# Redesigning a nanobody against a Photorhabdus deacetylase

The target is 2'-N-acetylparomamine deacetylase from Photorhabdus. The binding site spans several helices and neighbouring loops, mixing polar and nonpolar surface.

Target sequence: MHLFLSPHLDDAALSAGGLIHKLVSENQQVVVLTFFTEYDENLTSHYLRSESNDNMNSFIKLYSKRANEDIAFCNKLSAIPIHGKILDCIYRIDQYGEPMYNNSAGIYSGLAHKSDYASDMAQDLIDKILLNYQPDYIYAPLGIGRHVDHIIINNLVHNIKGSHKLKILLYEDFPYVLGEYPIVNPDSLENALLRNNKFDMRAILVDIDLKEKMQNILFYDSQLEPLFGNESNLLISLEKYHRSINEIKVQERFWLIQ

Starting nanobody (VHH, 120 residues): QVQLQESGGGLVQAGGSLRLSCAASGSKWIPDYMGWYRQAPGKEREQVAGINILGKTNYADSVKGRFTISRDNDTVYLQMNSLKPEDTAVYYCAARFYFGGGGPYKFTYWGQGTQVTVSS

Predicted structure:
Amino acid sequence: MHLFLSPHLDDAALSAGGLIHKLVSENQQVVVLTFFTEYDENLTSHYLRSESNDNMNSFIKLYSKRANEDIAFCNKLSAIPIHGKILDCIYRIDQYGEPMYNNSAGIYSGLAHKSDYASDMAQDLIDKILLNYQPDYIYAPLGIGRHVDHIIINNLVHNIKGSHKLKILLYEDFPYVLGEYPIVNPDSLENALLRNNKFDMRAILVDIDLKEKMQNILFYDSQLEPLFGNESNLLISLEKYHRSINEIKVQERFWLIQ
Amino acid sequence: QVQLQESGGGLVQAGGSLRLSCAASGSKWIPDYMGWYRQAPGKEREQVAGINILGKTNYADSVKGRFTISRDNDTVYLQMNSLKPEDTAVYYCAARFYFGGGGPYKFTYWGQGTQVTVSS
């Protein structure tokens, strides 16, 4: 059984959608656990509102659709979706009613707010899932991009206690791995590997079908415009990334913790 | 609602100085980038200067060494020294927010503009 840890509703498909397709085609059981699935529309109504054709207002209102997109993706593949019901970082409020993260520098700092309860909630959730499921493989984000929610999930790897048969792999957070994101403070694969240097890791390359990966990403229709603008730009970004791994074969790269 | 309030424009003689300011209000979210743009009669709007939330700046070549941009959270300033008649334009404040999971998802708010006139 293969367990994919996804910070948000799209991350597993974006970063590992090729492997997920391959595993299902090989009759392997796949579970996609997404942690930060919740929003609070009451809090967002006062953050960033515009009277014009503002993508922010559209983005906030589309969040309710994302859970169904993830379910549709998982159902197409006969994978099991689990939604963790933890608030996304932009909705997390401190004890004084102030947002914990109110700018891109904070969100992409790589450091969780000192009052952020999401780390403990994520730990409780993974502990319950591991009691109910006994995965042979766990896939977690490498943390490329330094998004606080990705870092929270990456940090869970340090606390996973499993059998000698359990394999833990880190996936390359797409599209952050392209090296152009986040705009405020771009990150790189090399820097993310350095932040994970406590682990002795080996690269694992998996041959994948790019067409199938792209079709799997397209289930997340609400995220296409905000992330890439359109399907043509998504394809260009995918081709750029996968060519950087291998010029001939289309592969996904994972980092096996030894 | 995000609103931009500009101040500091006016008439000045060549070689003089002006300080523009612009405050973004109506959101608890701090703008990721703030900047100044200008549009002279019969010309396209051009970027003058910008500053991100980490304090990194950029300037148009035509103003380097004469103009200085700075910010204090959601307020941006443009110190304009050694003004030339060619600097005559309507100056617009802009605030840009980057939002979402790290893609190019962004949006921009504009002020109404303030007239700067440099007499010879």

All structures and effects on binding are computed, and none has been tested experimentally. Numbering runs sequentially along each chain, without an antibody scheme. Each variant is compared with its parent, the best design so far.

At the start, the binder's CDR1 loop lies against target Asn102 to Ser104, and its Lys28 forms a salt bridge with target Glu98. CDR2 meets target Asn103, Ala105 and Val184, while CDR3 reaches Met56, Phe59 and Pro226.

## 1. W29T/Y109H

Judged against the parent, the W29T/Y109H variant's predicted hold on the target is far looser. Binder Trp29 rests against target Ile90, Asn102, Asn103 and Ile107, and binder Tyr109 against Ser50. The variant has no reliable pose. Threonine probably cannot fill the indole's space, although His109 may contribute. The starting design stays.

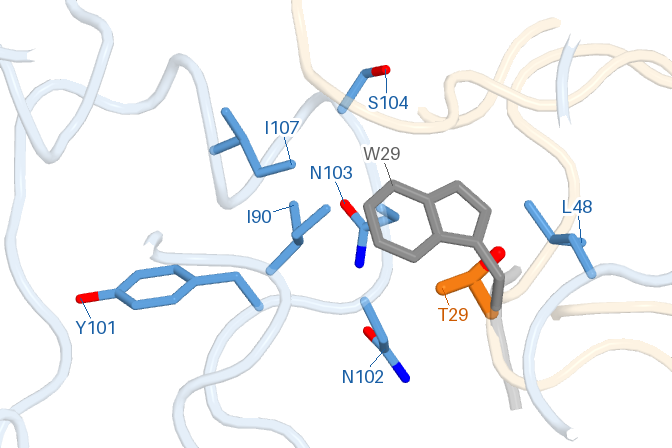
W29T overlaid on the parent's pose near target Ile90, Asn102 and Ile107, with the old side chain gray, the new one orange and target residues blue. Only one of the repeated predictions is pictured each time, with dashes for its possible hydrogen bonds; the text counts only contacts that most of the models share.

## 2. D32F

In the model, D32F renders the binder much less sticky toward the target and is dropped. Binder Asp32 hydrogen-bonds to the side chain and backbone of target Ser104. The variant cannot be placed confidently, plausibly because phenylalanine adds bulk and cannot make those bonds.

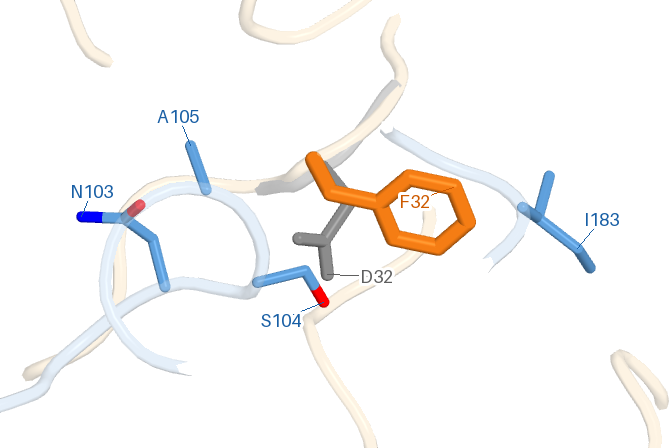
D32F overlaid on the parent's pose near target Asn103, Ser104 and Ala105.

## 3. G100Y/G101D

G100Y/G101D is expected to leave the binder binding about as tightly. Binder Gly100's backbone bond to target Tyr108 gives way to Tyr100 contacts with Phe59, Pro226 and Leu227 and hydrogen bonds to Arg66 and Gln223. Binder Asp101, replacing a scarcely engaged glycine, bonds to target Tyr108, Ile183 and Val184. The cost of burying polar groups may offset these gains. The parent stays.

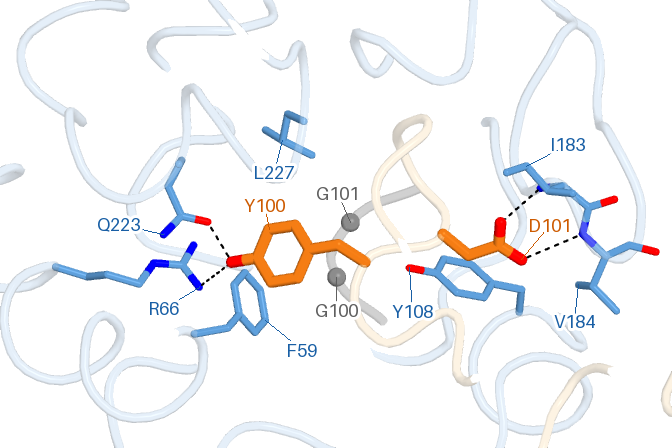
G100Y/G101D with the parent overlaid on the new pose, near target Arg66, Tyr108, Ile183 and Gln223.

## 4. D32S/G102L

The D32S/G102L variant's computed hold is far looser than the parent's, and it is discarded. No dependable pose emerges. Serine may be too short to reproduce binder Asp32's bonds to target Ser104, though the change at binder Gly102, which only grazes target Tyr181, could also matter.

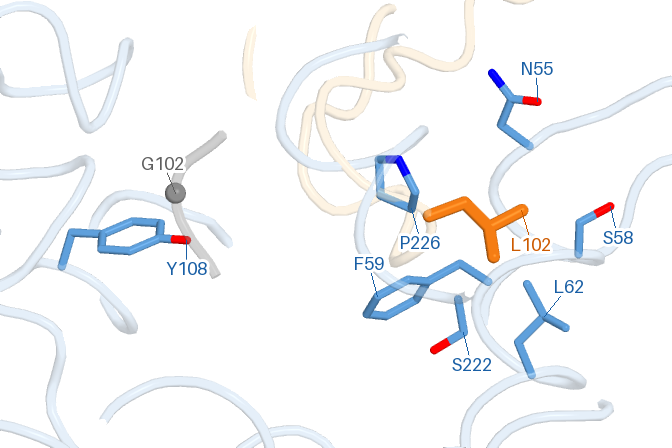
G102L overlaid on the parent's pose near target Phe59, Tyr108 and Pro226.

## 5. W29Y/F107N

As modelled, W29Y/F107N renders the binder stickier. Binder Tyr29 keeps the contact with target Asn102, trades Asn103 and Ile107 for Tyr47 and Pro99, and hydrogen-bonds to the Ile90 backbone. Binder residue 107 leaves target Met56 and just brushes Leu48.

The pose shifts: binder Lys28 moves from target Tyr47 to His46 and loses its bond to Asn102, binder Tyr98 meets Val184, and binder Tyr109 bonds to the Tyr47 backbone. A ring with a polar tip seems to suit position 29, but neither change is isolated. Both carry forward.

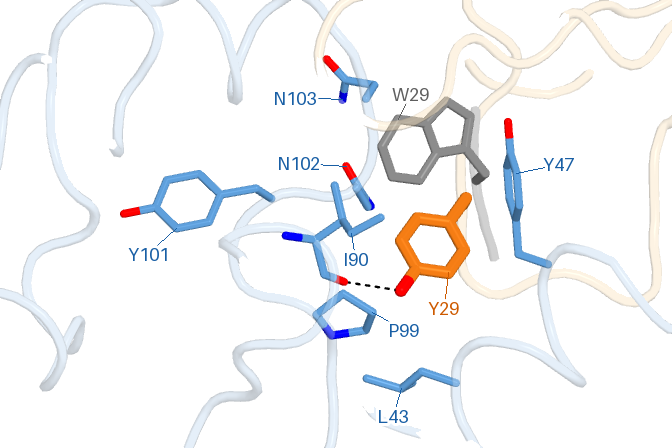
W29Y among target Tyr47, Ile90, Pro99 and Asn102.

## 6. Y29F/Y105L

Y29F/Y105L is predicted to leave the binder binding far less tightly and is rejected. Its pose is uncertain. Phenylalanine lacks the hydroxyl linking binder Tyr29 to target Ile90, while binder Tyr105 has no consistent contact to lose. That points toward the hydroxyl without excluding an effect of Leu105 on the loop.

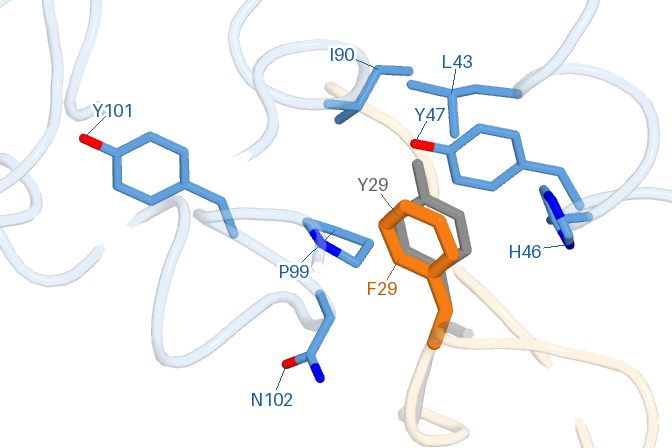
Y29F among target Tyr47, Ile90 and Pro99.

## 7. L54T/G103R

Against the parent, the L54T/G103R variant's modelled hold is much looser. Binder Leu54 covers target Val184, and binder Gly103 skims Pro226; the variant finds no convincing placement. Threonine may weaken the nonpolar contact, or arginine may crowd the loop. Neither is kept.

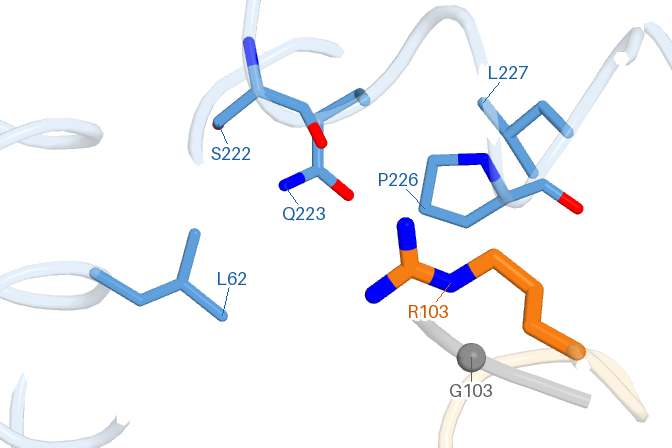
G103R overlaid on the parent's pose near target Gln223, Pro226 and Leu227.

## 8. Y29R/Y105T

Y29R/Y105T is computed to make the binder far less sticky, so the parent stands. No trustworthy pose results. A flexible, charged arginine is probably a poor substitute for binder Tyr29's ring against target Tyr47 and Pro99, but Thr105's share is unknown.

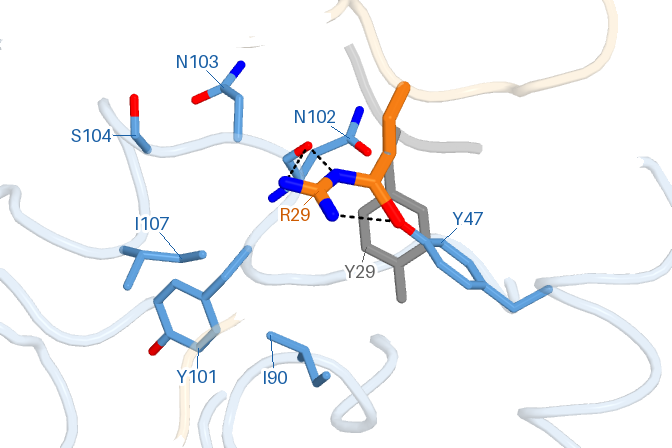
Y29R among target Tyr47, Ile90 and Asn102.

## 9. L54S/P104G

L54S/P104G is expected to leave binding much weaker and is set aside. The variant's placement is unresolved. Serine offers little to replace binder Leu54 against target Val184. Binder Pro104 makes only glancing contact with target Pro226, but exchanging it for glycine may slacken CDR3.

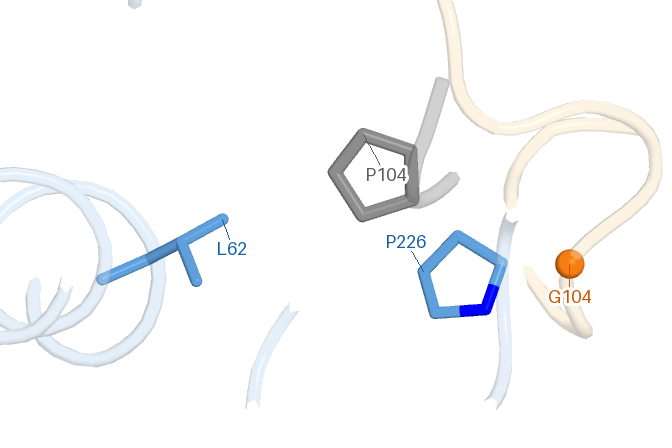
P104G overlaid on the parent's pose near target Leu62 and Pro226.

## 10. Y29W/Y98E

The Y29W/Y98E variant's predicted hold is looser than the parent's. Binder Trp29 regains target Asn103 and Ile107 but gives up Tyr47, Pro99 and the bond to Ile90. Binder Glu98 loses tyrosine's contact with target Val184 and barely reaches Ser104. As the pose shifts, binder Lys28 returns from target His46 to Asn102, and binder Tyr109 loses its bond to Tyr47. Either change could be responsible, and both are dropped.

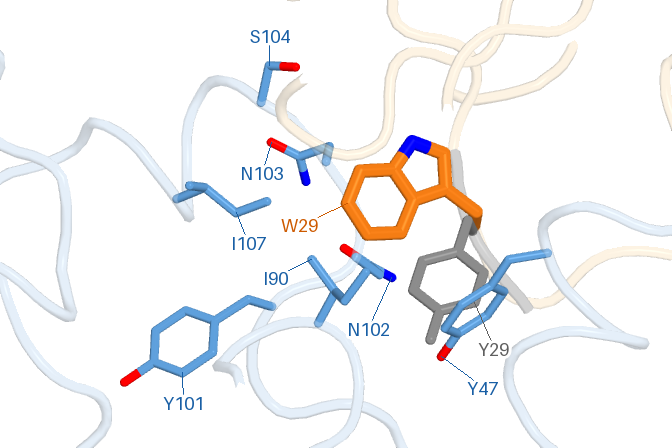
Y29W among target Ile90, Asn102, Asn103 and Ile107.

## 11. S27N/D32L

In the model, S27N/D32L renders the binder far less sticky and is discarded. There is no reliable pose to inspect. Binder Ser27 only grazes target His46, so the likelier cause is that leucine cannot replace binder Asp32's hydrogen bonds to target Ser104.

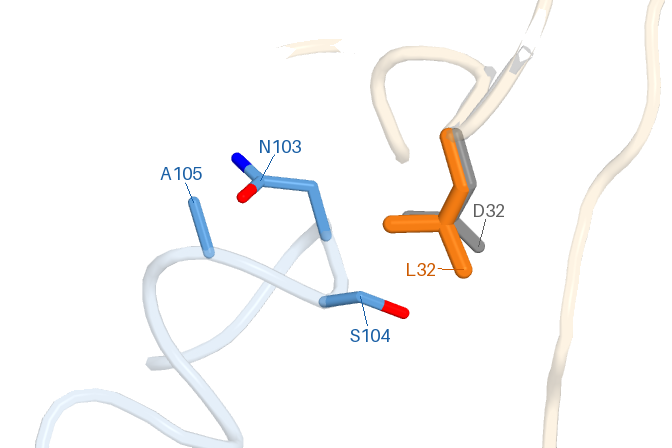
D32L overlaid on the parent's pose near target Asn103, Ser104 and Ala105.

## 12. G102F/P104W

G102F/P104W is predicted to leave the binder binding more tightly. In the parent, both positions hardly touch the target. Binder Phe102 now nestles against target Pro175, Tyr176, Tyr181 and Leu227, and binder Trp104 spreads over Pro226 to Gly229 and Asn233. The pose shifts, adding a backbone bond between binder Gly101 and target Ile183 and parting binder Tyr98 from Val184. The rings probably help by burying largely nonpolar surface. The pair carries forward.

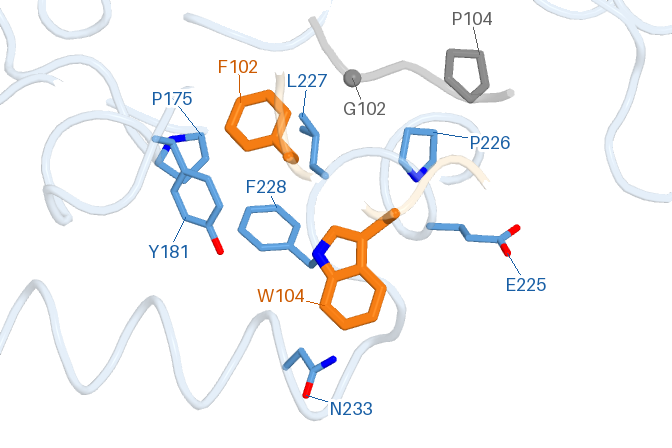
G102F/P104W with the parent overlaid on the new pose, near target Pro175, Tyr181, Leu227 and Phe228.

## 13. Y29T/F102P

Judged against this parent, the Y29T/F102P variant's computed hold is far looser. The changes remove binder Tyr29's ring from target Tyr47 and Pro99, and binder Phe102's from the patch around Tyr181. Either loss could explain why no credible pose remains, and proline may also distort CDR3. The parent stays.

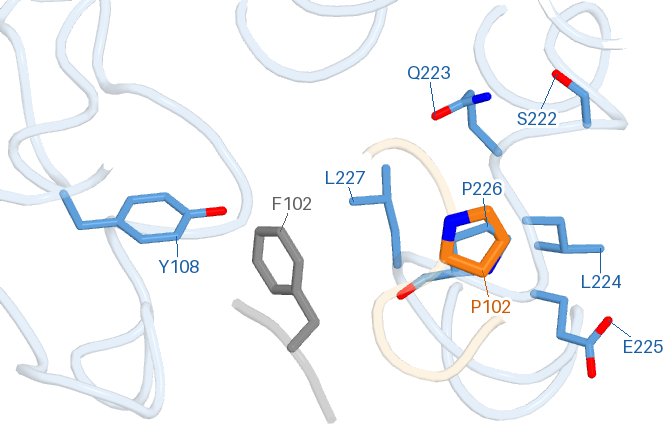
F102P overlaid on the parent's pose near target Tyr108, Pro226 and Leu227.

## 14. I53S/F102L

As modelled, I53S/F102L makes the binder much less sticky and is rejected. Binder Ile53 sits against target Asn103 and Ala105, whereas Ser53 merely brushes Ala105 and Val184. Binder Leu102 keeps most of phenylalanine's partners and adds a backbone bond to target Pro226, but loses Tyr176. Binder Gly101's bond to target Ile183 also disappears. Poorer packing at either changed position may be the cause.

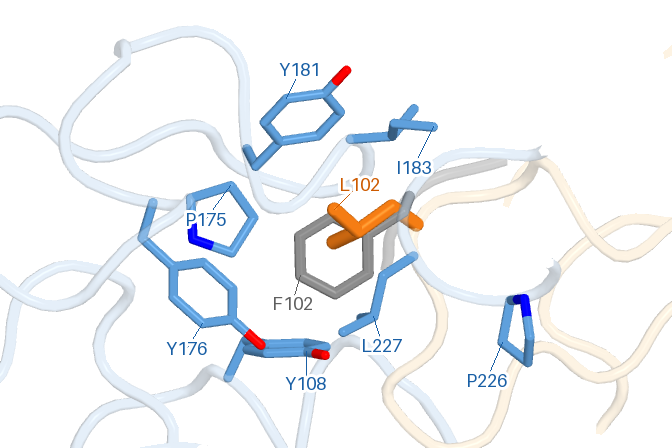
F102L among target Pro175, Tyr176, Tyr181 and Leu227.

## 15. F102Y

F102Y is expected to leave the binder binding less tightly. The ring still meets target Pro175, Tyr181 and Leu227 but loses Tyr176, and binder Trp104 slips off target Pro226. The added hydroxyl seems to fit this nonpolar patch poorly, so Phe102 stays.

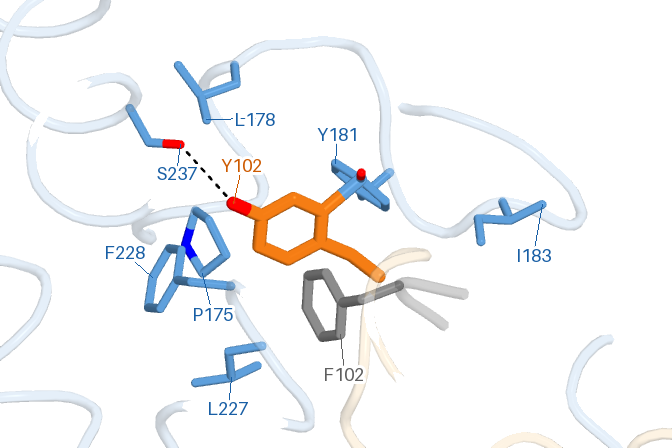
F102Y among target Pro175, Tyr181 and Leu227.

## 16. Y29I/Y105L

The Y29I/Y105L variant's predicted hold is far looser than the parent's, and it is dropped. It cannot be positioned with confidence. Isoleucine supplies neither binder Tyr29's ring nor its bond to target Ile90. Replacing binder Tyr105, which now touches target Pro226, may also contribute.

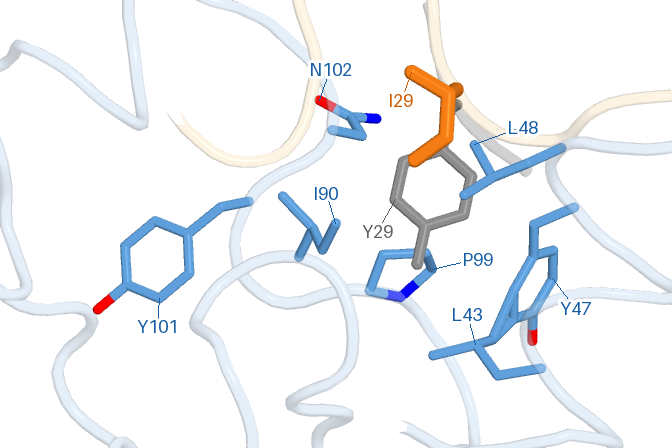
Y29I among target Tyr47, Ile90 and Pro99.

## 17. Y105V

In the model, Y105V renders the binder stickier and is kept. Binder Val105 rests on target Pro226 as tyrosine does in the parent, so these contacts do not explain the gain. A compact, branched side chain may suit the loop's shape better.

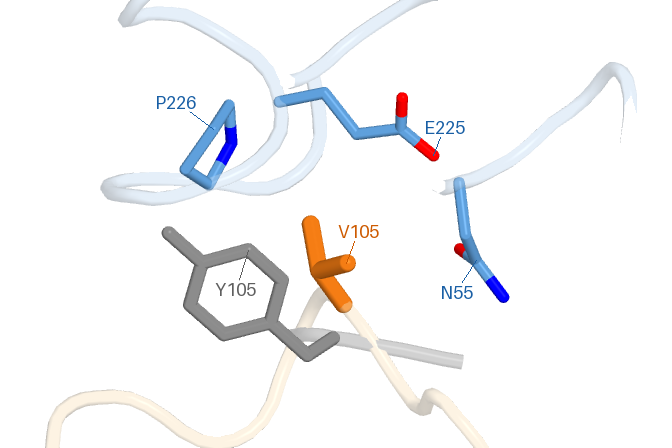
Y105V near target Asn55, Glu225 and Pro226.

## The resulting design

The best design combines W29Y/G102F/P104W/Y105V/F107N. It has a confidently modelled interface and is predicted to bind far better than the start.

Final sequence: QVQLQESGGGLVQAGGSLRLSCAASGSKYIPDYMGWYRQAPGKEREQVAGINILGKTNYADSVKGRFTISRDNDTVYLQMNSLKPEDTAVYYCAARFYFGGFGWVKNTYWGQGTQVTVSS

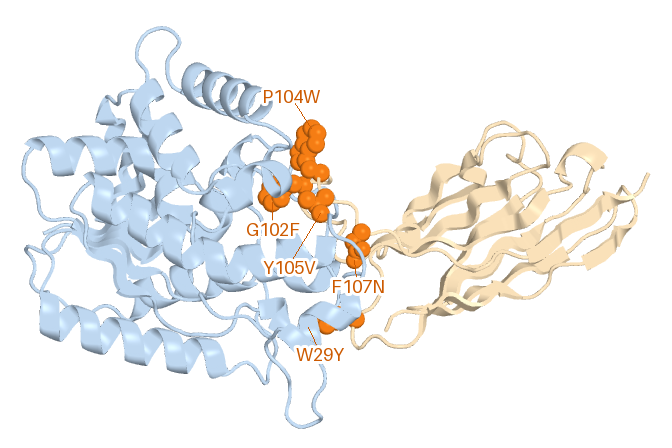
The whole final complex, with the target pale blue, the binder pale orange and side chains that differ from the start as orange spheres.

## What this target wants

In CDR1, the predictions favor binder Tyr29, with its ring against target Tyr47 and Pro99 and its hydroxyl at the Ile90 backbone, and binder Asp32 for hydrogen bonds to Ser104. In CDR2, they favor keeping nonpolar Ile53 and Leu54 over target Ala105 and Val184.

In CDR3, they favor a pair of aromatics: Phe102 against target Pro175, Tyr176, Tyr181 and Leu227, and Trp104 along target Pro226 to Gly229. Next to these, valine is preferred to tyrosine at binder position 105. The final model also places binder Tyr98 against target Tyr47, Ile90 and Ile107, while binder Asn107 and Tyr109 bond to the target backbone from Tyr47 to Arg49.

The clearest changes to avoid are phenylalanine at binder position 32 and tyrosine at 102, each unfavorable alone. Replacing Tyr29, putting small polar residues at 53 or 54, and removing the ring at 102 also accompany weaker predicted binding, though that evidence comes only from paired changes.